Fitting a minibinder to a UPF0102 protein

How does a small protein grip a surface where greasy side chains lie among positive charges? That is the problem at this site on the UPF0102 protein DWV34_11015, from the Terrabacteria group, where a helix and a nearby strand present both. All structures and binding effects here are computed predictions and may be mistaken.

Target sequence: MKNHRKTGMEKEETACRFLLTQGYEVIERNFYSRYGEIDIIARDGQYLVFAEVKYRRSTAFGYPGEAVDRRKQQKIHKTAEYYLFCRGMFDRPARFDVVEIIGKKIRVIKNAF

Starting binder, 78 residues: MTDEEFLRLHALALEAIAERFGVDPSELKPESLEPLDDDDDDEVRLRFEFEAADGRRFEVEVARNPDGGPEAEARLAR

The predicted pose of the binder on its target:
């Protein structure tokens, strides 16, 4: 009776695995703070990457790659700052990516916000 | 399945394309990843799609059966 949980975890797992094929090292998933949540935290070369997973079944309701809205961006930024504080990683270059899944197609948008 | 096992299957997919179609794996860009059978079965099946620099698209199903080594079957996609 937990199909909606399983479905959501499947998309994040798929995104994590896709990032692995792109040379990322996945560090942590579903980091929570009182400000919000970060879906995936990963390393891409020298960058510490905070990635948001966006899933759409098709393009019928908008263009692929539609941006994360401003309020969500602010929550992700605050949560990322909290993560850096908790892990003591203040001097690492940081980047915010989007992993976009539209049906079966997946792409990574680096520096998406 | 572990990240190391997954990456091994991904490498097998690239090798299958390279062997069958003579494409340099470095020219292949991953386009999709689909789990085909990840229930309680012991069998692991994944479908990868790639686009080559020359625009050809490839589809590879990779499977790892409990009683055999990993297998990959690559084909040209549209």
């Amino acid at each position: 009776m937990k199909n909606h949980r399983k479905t959501g975890m499947e998309k994040e797992e798929t995104a994590c695995r896709f990032l692995l094929t792109q040379g990322y090292e996945v560090i942590e998933r579903n980091f929570y703070s009182r400000y919000g949540e970060i879906d995936i935290i990963a390393r891409d070369g020298q960058y510490l990457v905070f990635a948001e997973v966006k899933y759409r079944r098709s393009t019928a309701f908008g263009y692929p790659g539609e941006a994360v809205d401003r309020r969500k961006q602010q929550k992700i930024h605050k949560t990322a700052e909290y993560y850096l504080f908790c892990r003591g990683m203040f001097d690492r270059p940081a980047r915010f990516d989007v992993v976009e899944i539209i049906g079966k197609k997946i792409r990574v948008i680096k520096n998406a916000f | 399945m572990t990240d190391e096992e997954f990456l091994r299957l991904h490498a097998l997919a690239l090798e299958a394309i390279a062997e069958r179609f003579g494409v340099d794996p470095s020219e292949l860009k991953p386009e999709s990843l689909e789990p085909l059978d990840d229930d309680d079965d012991d069998e692991v099946r994944l479908r990868f799609e790639f686009e080559a620099a020359d625009g050809r698209r490839f589809e590879v199903e990779v499977a790892r059966n409990p009683d055999g080594g990993p297998e990959a079957e690559a084909r040209l996609a549209r």

At the start, the binder's first helix lays Asp3, Phe6, Leu7 and His10 against the target helix bearing Arg17, Leu20 and Thr21. The binder's first strand, including Pro30 to Glu34, reaches target Thr14, Arg17, Phe18, Thr21, Lys104 and Ile106. Each step makes substitutions in the incumbent, the best binder so far.

Does Leu46→Phe make the binder–target association less stable?

Result: No, association is predicted to become more stable. Leu46, on the binder's second strand, has no lasting target contact, whereas Phe46 rests against target Arg17. An aromatic face suits arginine's flat, positively charged end, which may explain the gain. This variant becomes the incumbent.

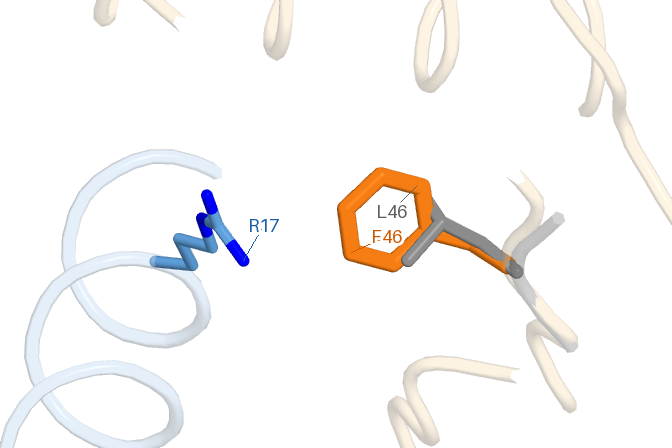
Leu46→Phe beside target Arg17, with the old side chain gray, the new one orange and target residues blue. Dashes in these pictures mark polar contacts in a single prediction; a bond that most other predictions lack is treated as absent in the text.

If the binder carried Phe21→Tyr, would its binding get stronger?

Result: No, predicted binding would stay about the same. Neither ring at this first-helix position holds a target contact, so the added hydroxyl has no evident partner there. The incumbent stays.

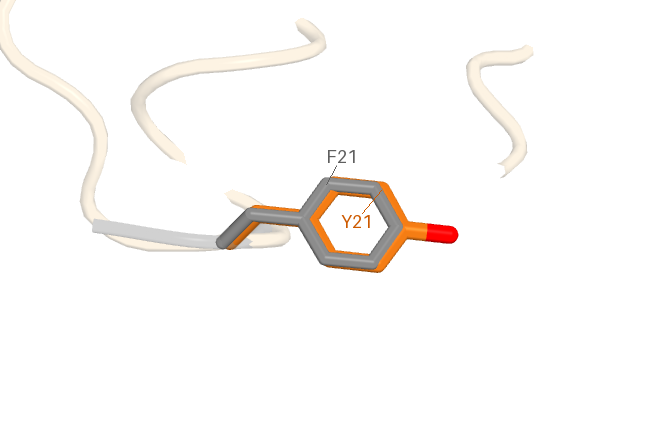
Phe21→Tyr, with no target residue close enough to draw.

Following Phe6→Ile, Leu7→Gln and Leu33→Ile, how does the binder compare with the incumbent?

Result: It is predicted to bind far worse. In the binder's helix, position 6 keeps target Arg17 but trades Thr21 for Leu20, while polar Gln7 still meets greasy Leu20. On the strand, position 33 keeps target Arg17 and trades Thr14 for Phe18. The fit may be poorer, but no single substitution can be blamed. All are dropped.

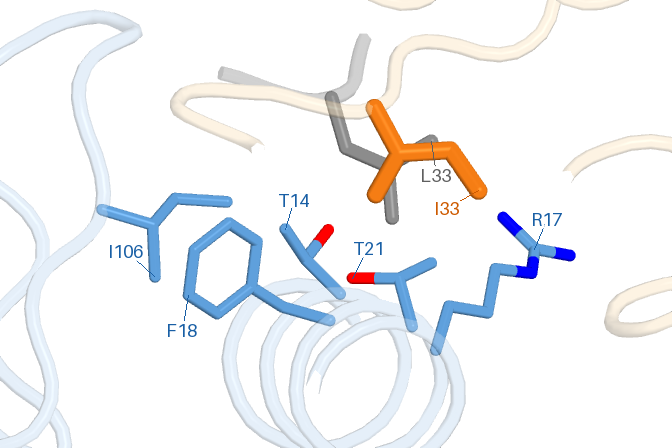
Leu33→Ile amid target Thr14, Arg17, Phe18, Thr21 and Ile106.

Does Glu31→Ile make the association less stable?

Result: Yes, far less stable in the prediction. Binder Glu31 has a backbone-to-backbone hydrogen bond with target Ile106, whereas Ile31 only grazes Phe18, Ile106 and Arg107. The binder shifts, and its Leu33 and Phe46 lose target Arg17. New polar links, from binder Met1 and Asp3 to Arg17 and from Pro30 to Gln22, apparently cannot compensate. Glu31 stays.

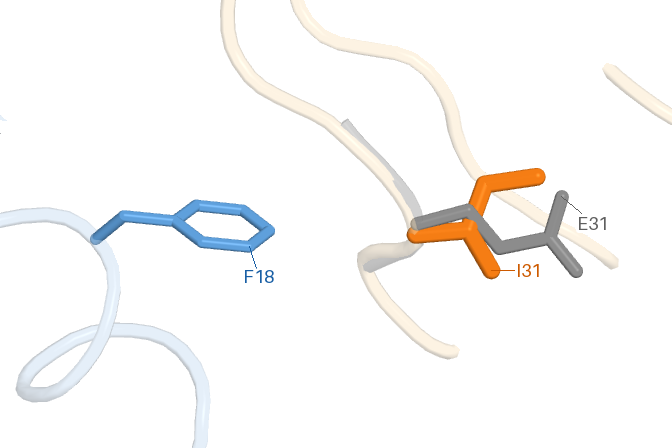
Glu31→Ile near target Phe18, with the old binder laid onto the new pose.

With Met1→Lys, Glu34→Asp and Phe46→Leu, would binding get stronger?

Result: No, it is expected to weaken greatly, and no reliable bound arrangement emerges. In the incumbent, Met1 brushes target Arg17, Glu34 brushes Lys104 and Phe46 leans on Arg17. Undoing the favorable aromatic substitution probably contributes, though the other changes could too. The incumbent stands.

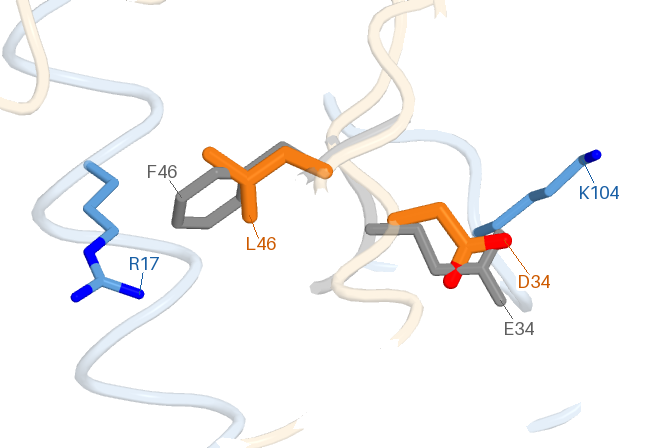
Glu34→Asp and Phe46→Leu with target Arg17 and Lys104, the variant laid onto the earlier pose.

Following Gly69→Glu, how does the binder compare?

Result: Its predicted binding is comparable. This binder loop position has no persistent target contact before or after, so the new negative charge finds no partner among the target's basic residues. Gly69 remains.

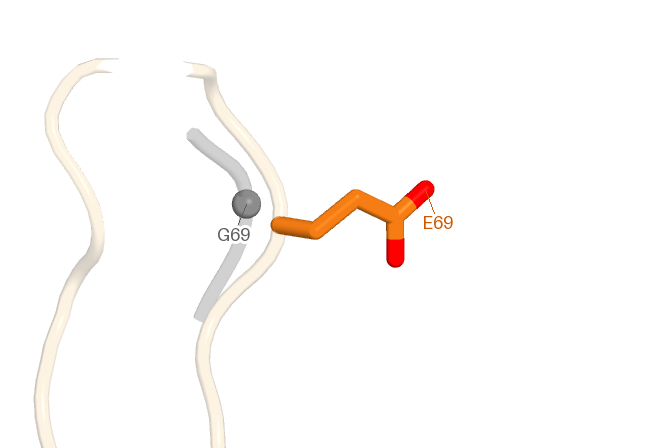
Gly69→Glu, too far from the target for any of its residues to appear.

Does Lys29→Ser make the association less stable?

Result: No, computed stability is about the same. Although it lies on the binder's first strand, neither Lys29 nor Ser29 engages the target steadily, and removing the charge seems immaterial. The substitution is not kept.

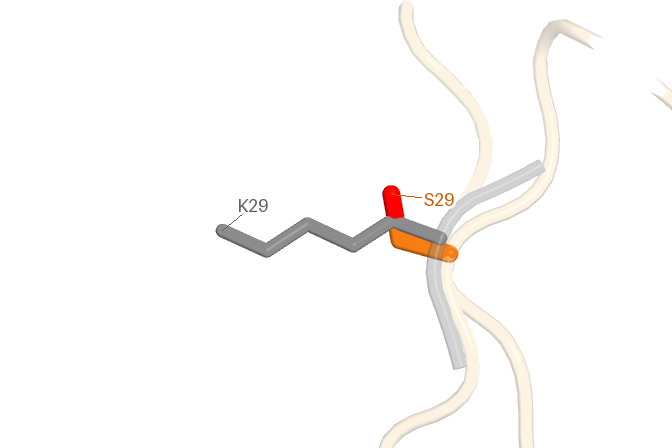
Leu33's strand neighbor Lys29→Ser, with no target residue near enough to draw.

If the binder carried Leu33→Gln, would binding get stronger?

Result: No, the prediction is that it would weaken sharply. Binder Leu33 sits against target Thr14 and Arg17. Gln33 hydrogen-bonds to the Thr14 backbone and touches Thr14, Phe18 and Ile106, but both it and binder Phe46 are now off Arg17, which binder Met1 and Asp3 engage instead. A polar amide seems a poor replacement for leucine in these largely nonpolar surroundings, even with a hydrogen bond. Leu33 stays.

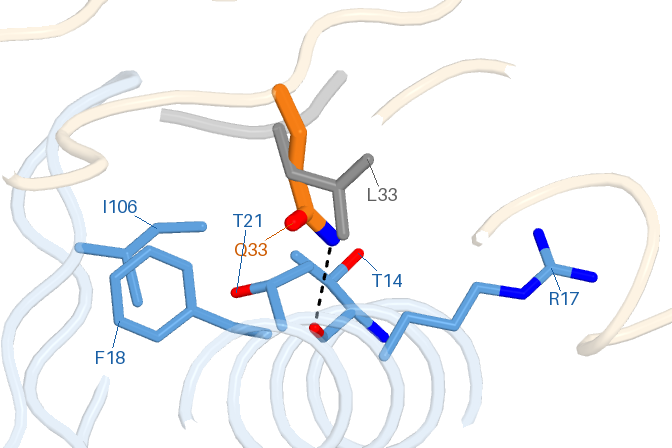
Leu33→Gln among target Thr14, Arg17, Phe18, Thr21 and Ile106.

Following Glu31→Ile, Leu33→Ala and Glu49→Pro, how does the binder compare?

Result: It binds far worse in the model. Position 31 again loses its backbone bond to target Ile106, small Ala33 only skims Thr14 and Arg17, and Pro49, on the second strand, gives up Glu49's salt bridge to target Lys104. Binder Asp3 gains a bridge to target Arg29. Glu31→Ile is damaging alone, so the others' share is unclear. None is kept.

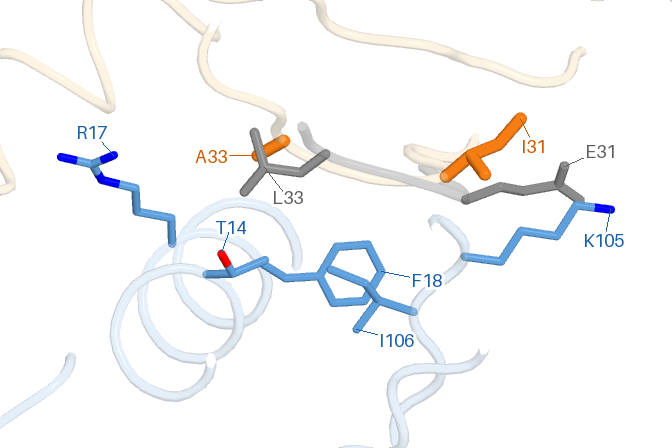
Leu33→Ala and Glu31→Ile with target Thr14, Arg17, Phe18, Lys105 and Ile106.

Does Met1→Asp make the association less stable?

Result: Yes, it is predicted to become less stable. Met1, at the binder's tip, lightly touches target Arg17, and Asp1 makes no lasting contact despite its complementary charge. So small a loss of contact hardly explains the decline. Met1 is retained.

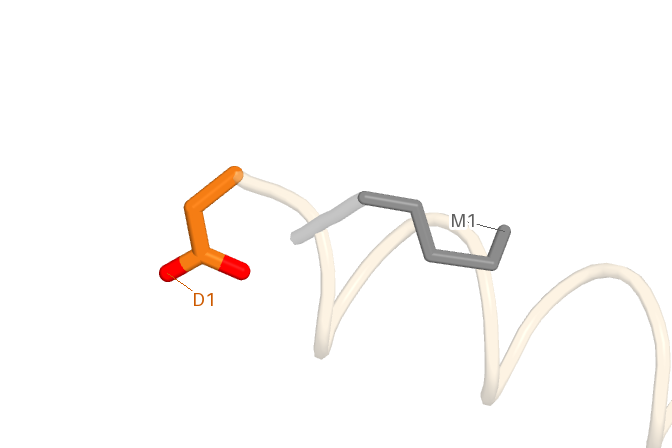
Met1→Asp, with the old binder laid onto the new pose and no target residue close enough to draw.

Would Phe6→Arg make binding stronger?

Result: No, predicted binding would be much weaker, with no dependable placement of the binder. Its Phe6 lies against target Arg17 and Thr21. Arginine there plausibly both removes a well-fitted ring and sets one positive charge beside another. Phe6 stays.

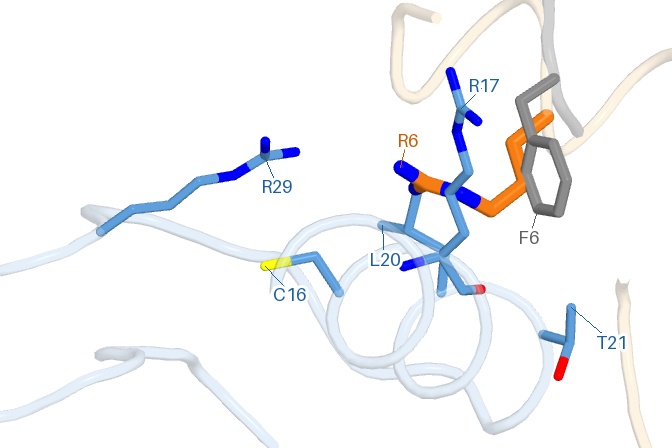
Phe6→Arg near target Cys16, Arg17, Leu20, Thr21 and Arg29, the variant laid onto the earlier pose.

Following Glu34→Pro, how does the binder compare?

Result: It is expected to bind far worse, and its position on the target becomes uncertain. Binder Glu34 only just reaches target Lys104, so that contact seems too little to account for the drop. Proline lacks a backbone NH and may distort the strand right beside Leu33. The incumbent holds.

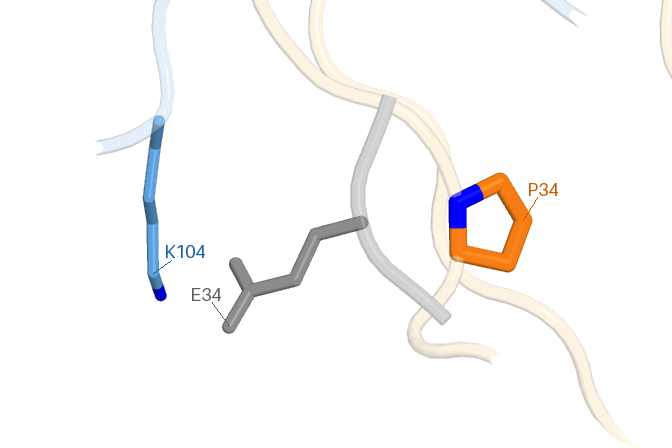
Glu34→Pro beside target Lys104.

Does His10→Ile make the association less stable?

Result: Yes, predicted stability falls a long way. Both side chains touch target Thr21 from the binder's helix, and binder Glu49 even gains a salt bridge to target Lys105. The contacts do not explain this loss. His10 is kept.

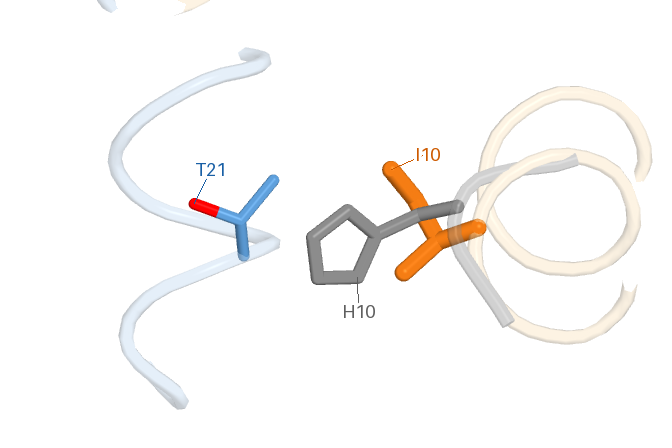
His10→Ile against target Thr21.

If the binder carried Asp3→Leu, Leu33→Ile and Phe46→Leu, would binding get stronger?

Result: No, modelled binding would weaken severely, leaving no trustworthy bound structure. In the incumbent, Asp3 touches target Leu20, Leu33 touches Thr14 and Arg17, and Phe46 touches Arg17. Disturbing two of Arg17's partners together is a plausible cause, though none of these changes is isolated here. All are discarded.

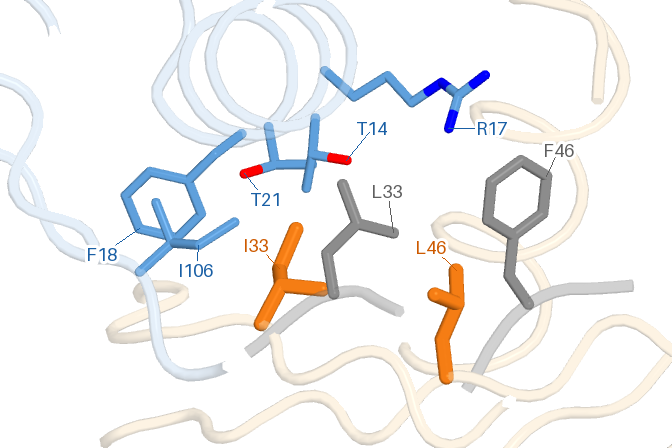
Leu33→Ile and Phe46→Leu with target Thr14, Arg17, Phe18, Thr21 and Ile106.

Following Leu12→Ala, Pro30→Val and Glu71→Thr, how does the binder compare?

Result: It is predicted to bind better. Binder Pro30 touches target Phe18, while Val30 reaches both Phe18 and Thr21, and binder Asp3 gains a salt bridge to target Arg29. Positions 12, in the first helix, and 71, in the fourth strand, have no steady target contact either way. Valine suits strands and nonpolar neighbors, making it a plausible contributor, but the credit belongs to the set. All three enter the new incumbent.

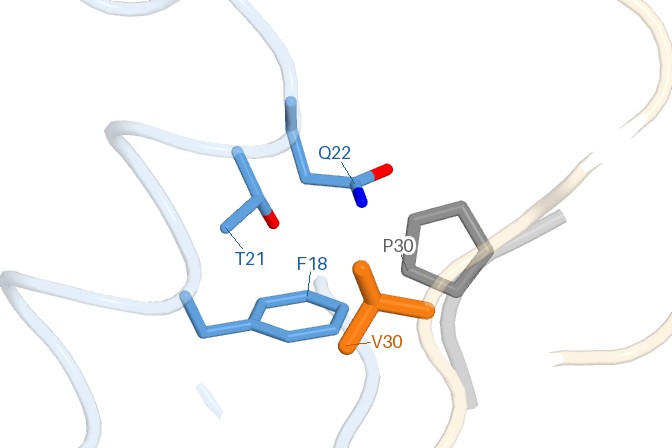
Pro30→Val with target Phe18, Thr21 and Gln22.

Do Phe6→Asp, Ser32→Asp and Glu34→Gln make the association less stable?

Result: Yes, far less stable by prediction, and no convincing complex forms. In the incumbent, Phe6 meets target Arg17 and Thr21, Ser32 touches Lys104, and Glu34 forms a salt bridge with Lys104. Losing the ring and that charge pair could both matter, but their effects cannot be separated. The incumbent stays.

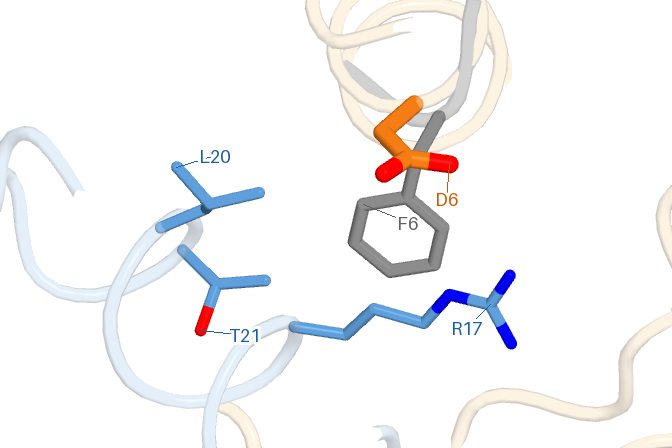
Phe6→Asp near target Arg17, Leu20 and Thr21, the variant laid onto the earlier pose.

Would Glu5→Asp make binding stronger?

Result: No, computed binding would hardly change. This position in the binder's helix keeps its charge and has no regular target contact at either length. Glu5 remains.

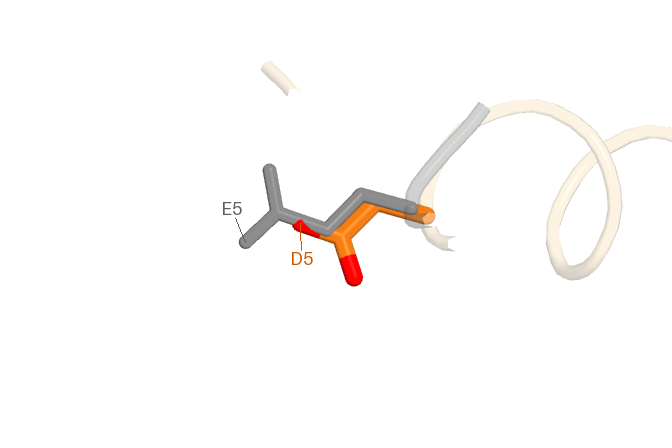
Glu5→Asp, with no target residue within drawing range.

Following His10→Thr, Glu31→Trp and Leu33→Gln, how does the binder compare?

Result: It is predicted to bind far worse, in a different pose. Thr10 only grazes target Thr21 and Gln22, where His10 rested on Thr21. Trp31 gives up Glu31's salt bridge to target Lys105 and backbone bond to Ile106, instead touching Gln22 and Val108 and bonding to Val108's backbone. Gln33 takes over the Ile106 backbone bond and keeps Phe18, but loses Thr14 and Arg17. The strand pairing appears to have slipped by two residues. None is carried forward.

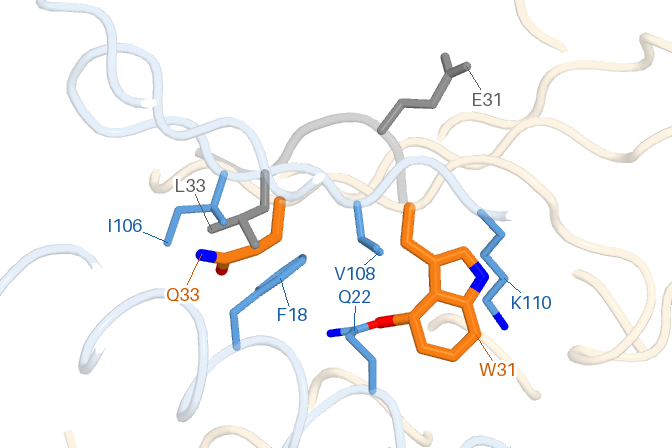
Glu31→Trp and Leu33→Gln with target Phe18, Gln22, Ile106, Val108 and Lys110, the old binder laid onto the new pose.

The best design overall carries Leu12→Ala, Pro30→Val, Leu46→Phe and Glu71→Thr. It is predicted to bind far better than the start, with a confidently modelled interface.

Final binder: MTDEEFLRLHAAALEAIAERFGVDPSELKVESLEPLDDDDDDEVRFRFEFEAADGRRFEVEVARNPDGGPTAEARLAR

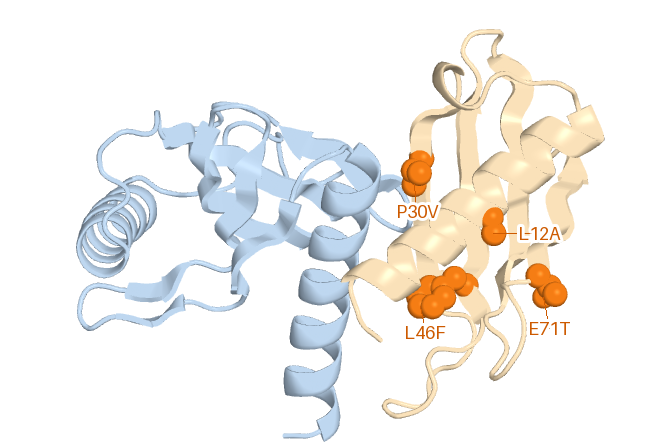
The final complex, target pale blue and binder pale orange, with side chains that differ from the start as orange spheres.

What does this target want from a binder? The predictions favor surrounding target Arg17 with aromatic rings at binder positions 6 and 46 and leucine at 33, which also meets target Thr14 and Phe18. They favor histidine at 10 against target Thr21, and the best design has Leu7 on target Leu20 and a compact nonpolar Val30 on Phe18 and Thr21. Binder Glu31 holds the backbone bond to target Ile106 and a salt bridge to Lys105. Other binder acids pair with target bases: Asp3 with Arg29, Glu34 with Lys104, Asp40 with Lys6 and Glu43 with Arg17, though their individual worth is not established.

The predictions argue against arginine at binder position 6, glutamine at 33, proline at 34, isoleucine at 10 or 31, and aspartate at 1. New polar contacts do not appear to repay a disrupted fit around target Arg17, and the changes tried at binder positions 5, 21, 29 and 69, which lack steady target contact, make little predicted difference.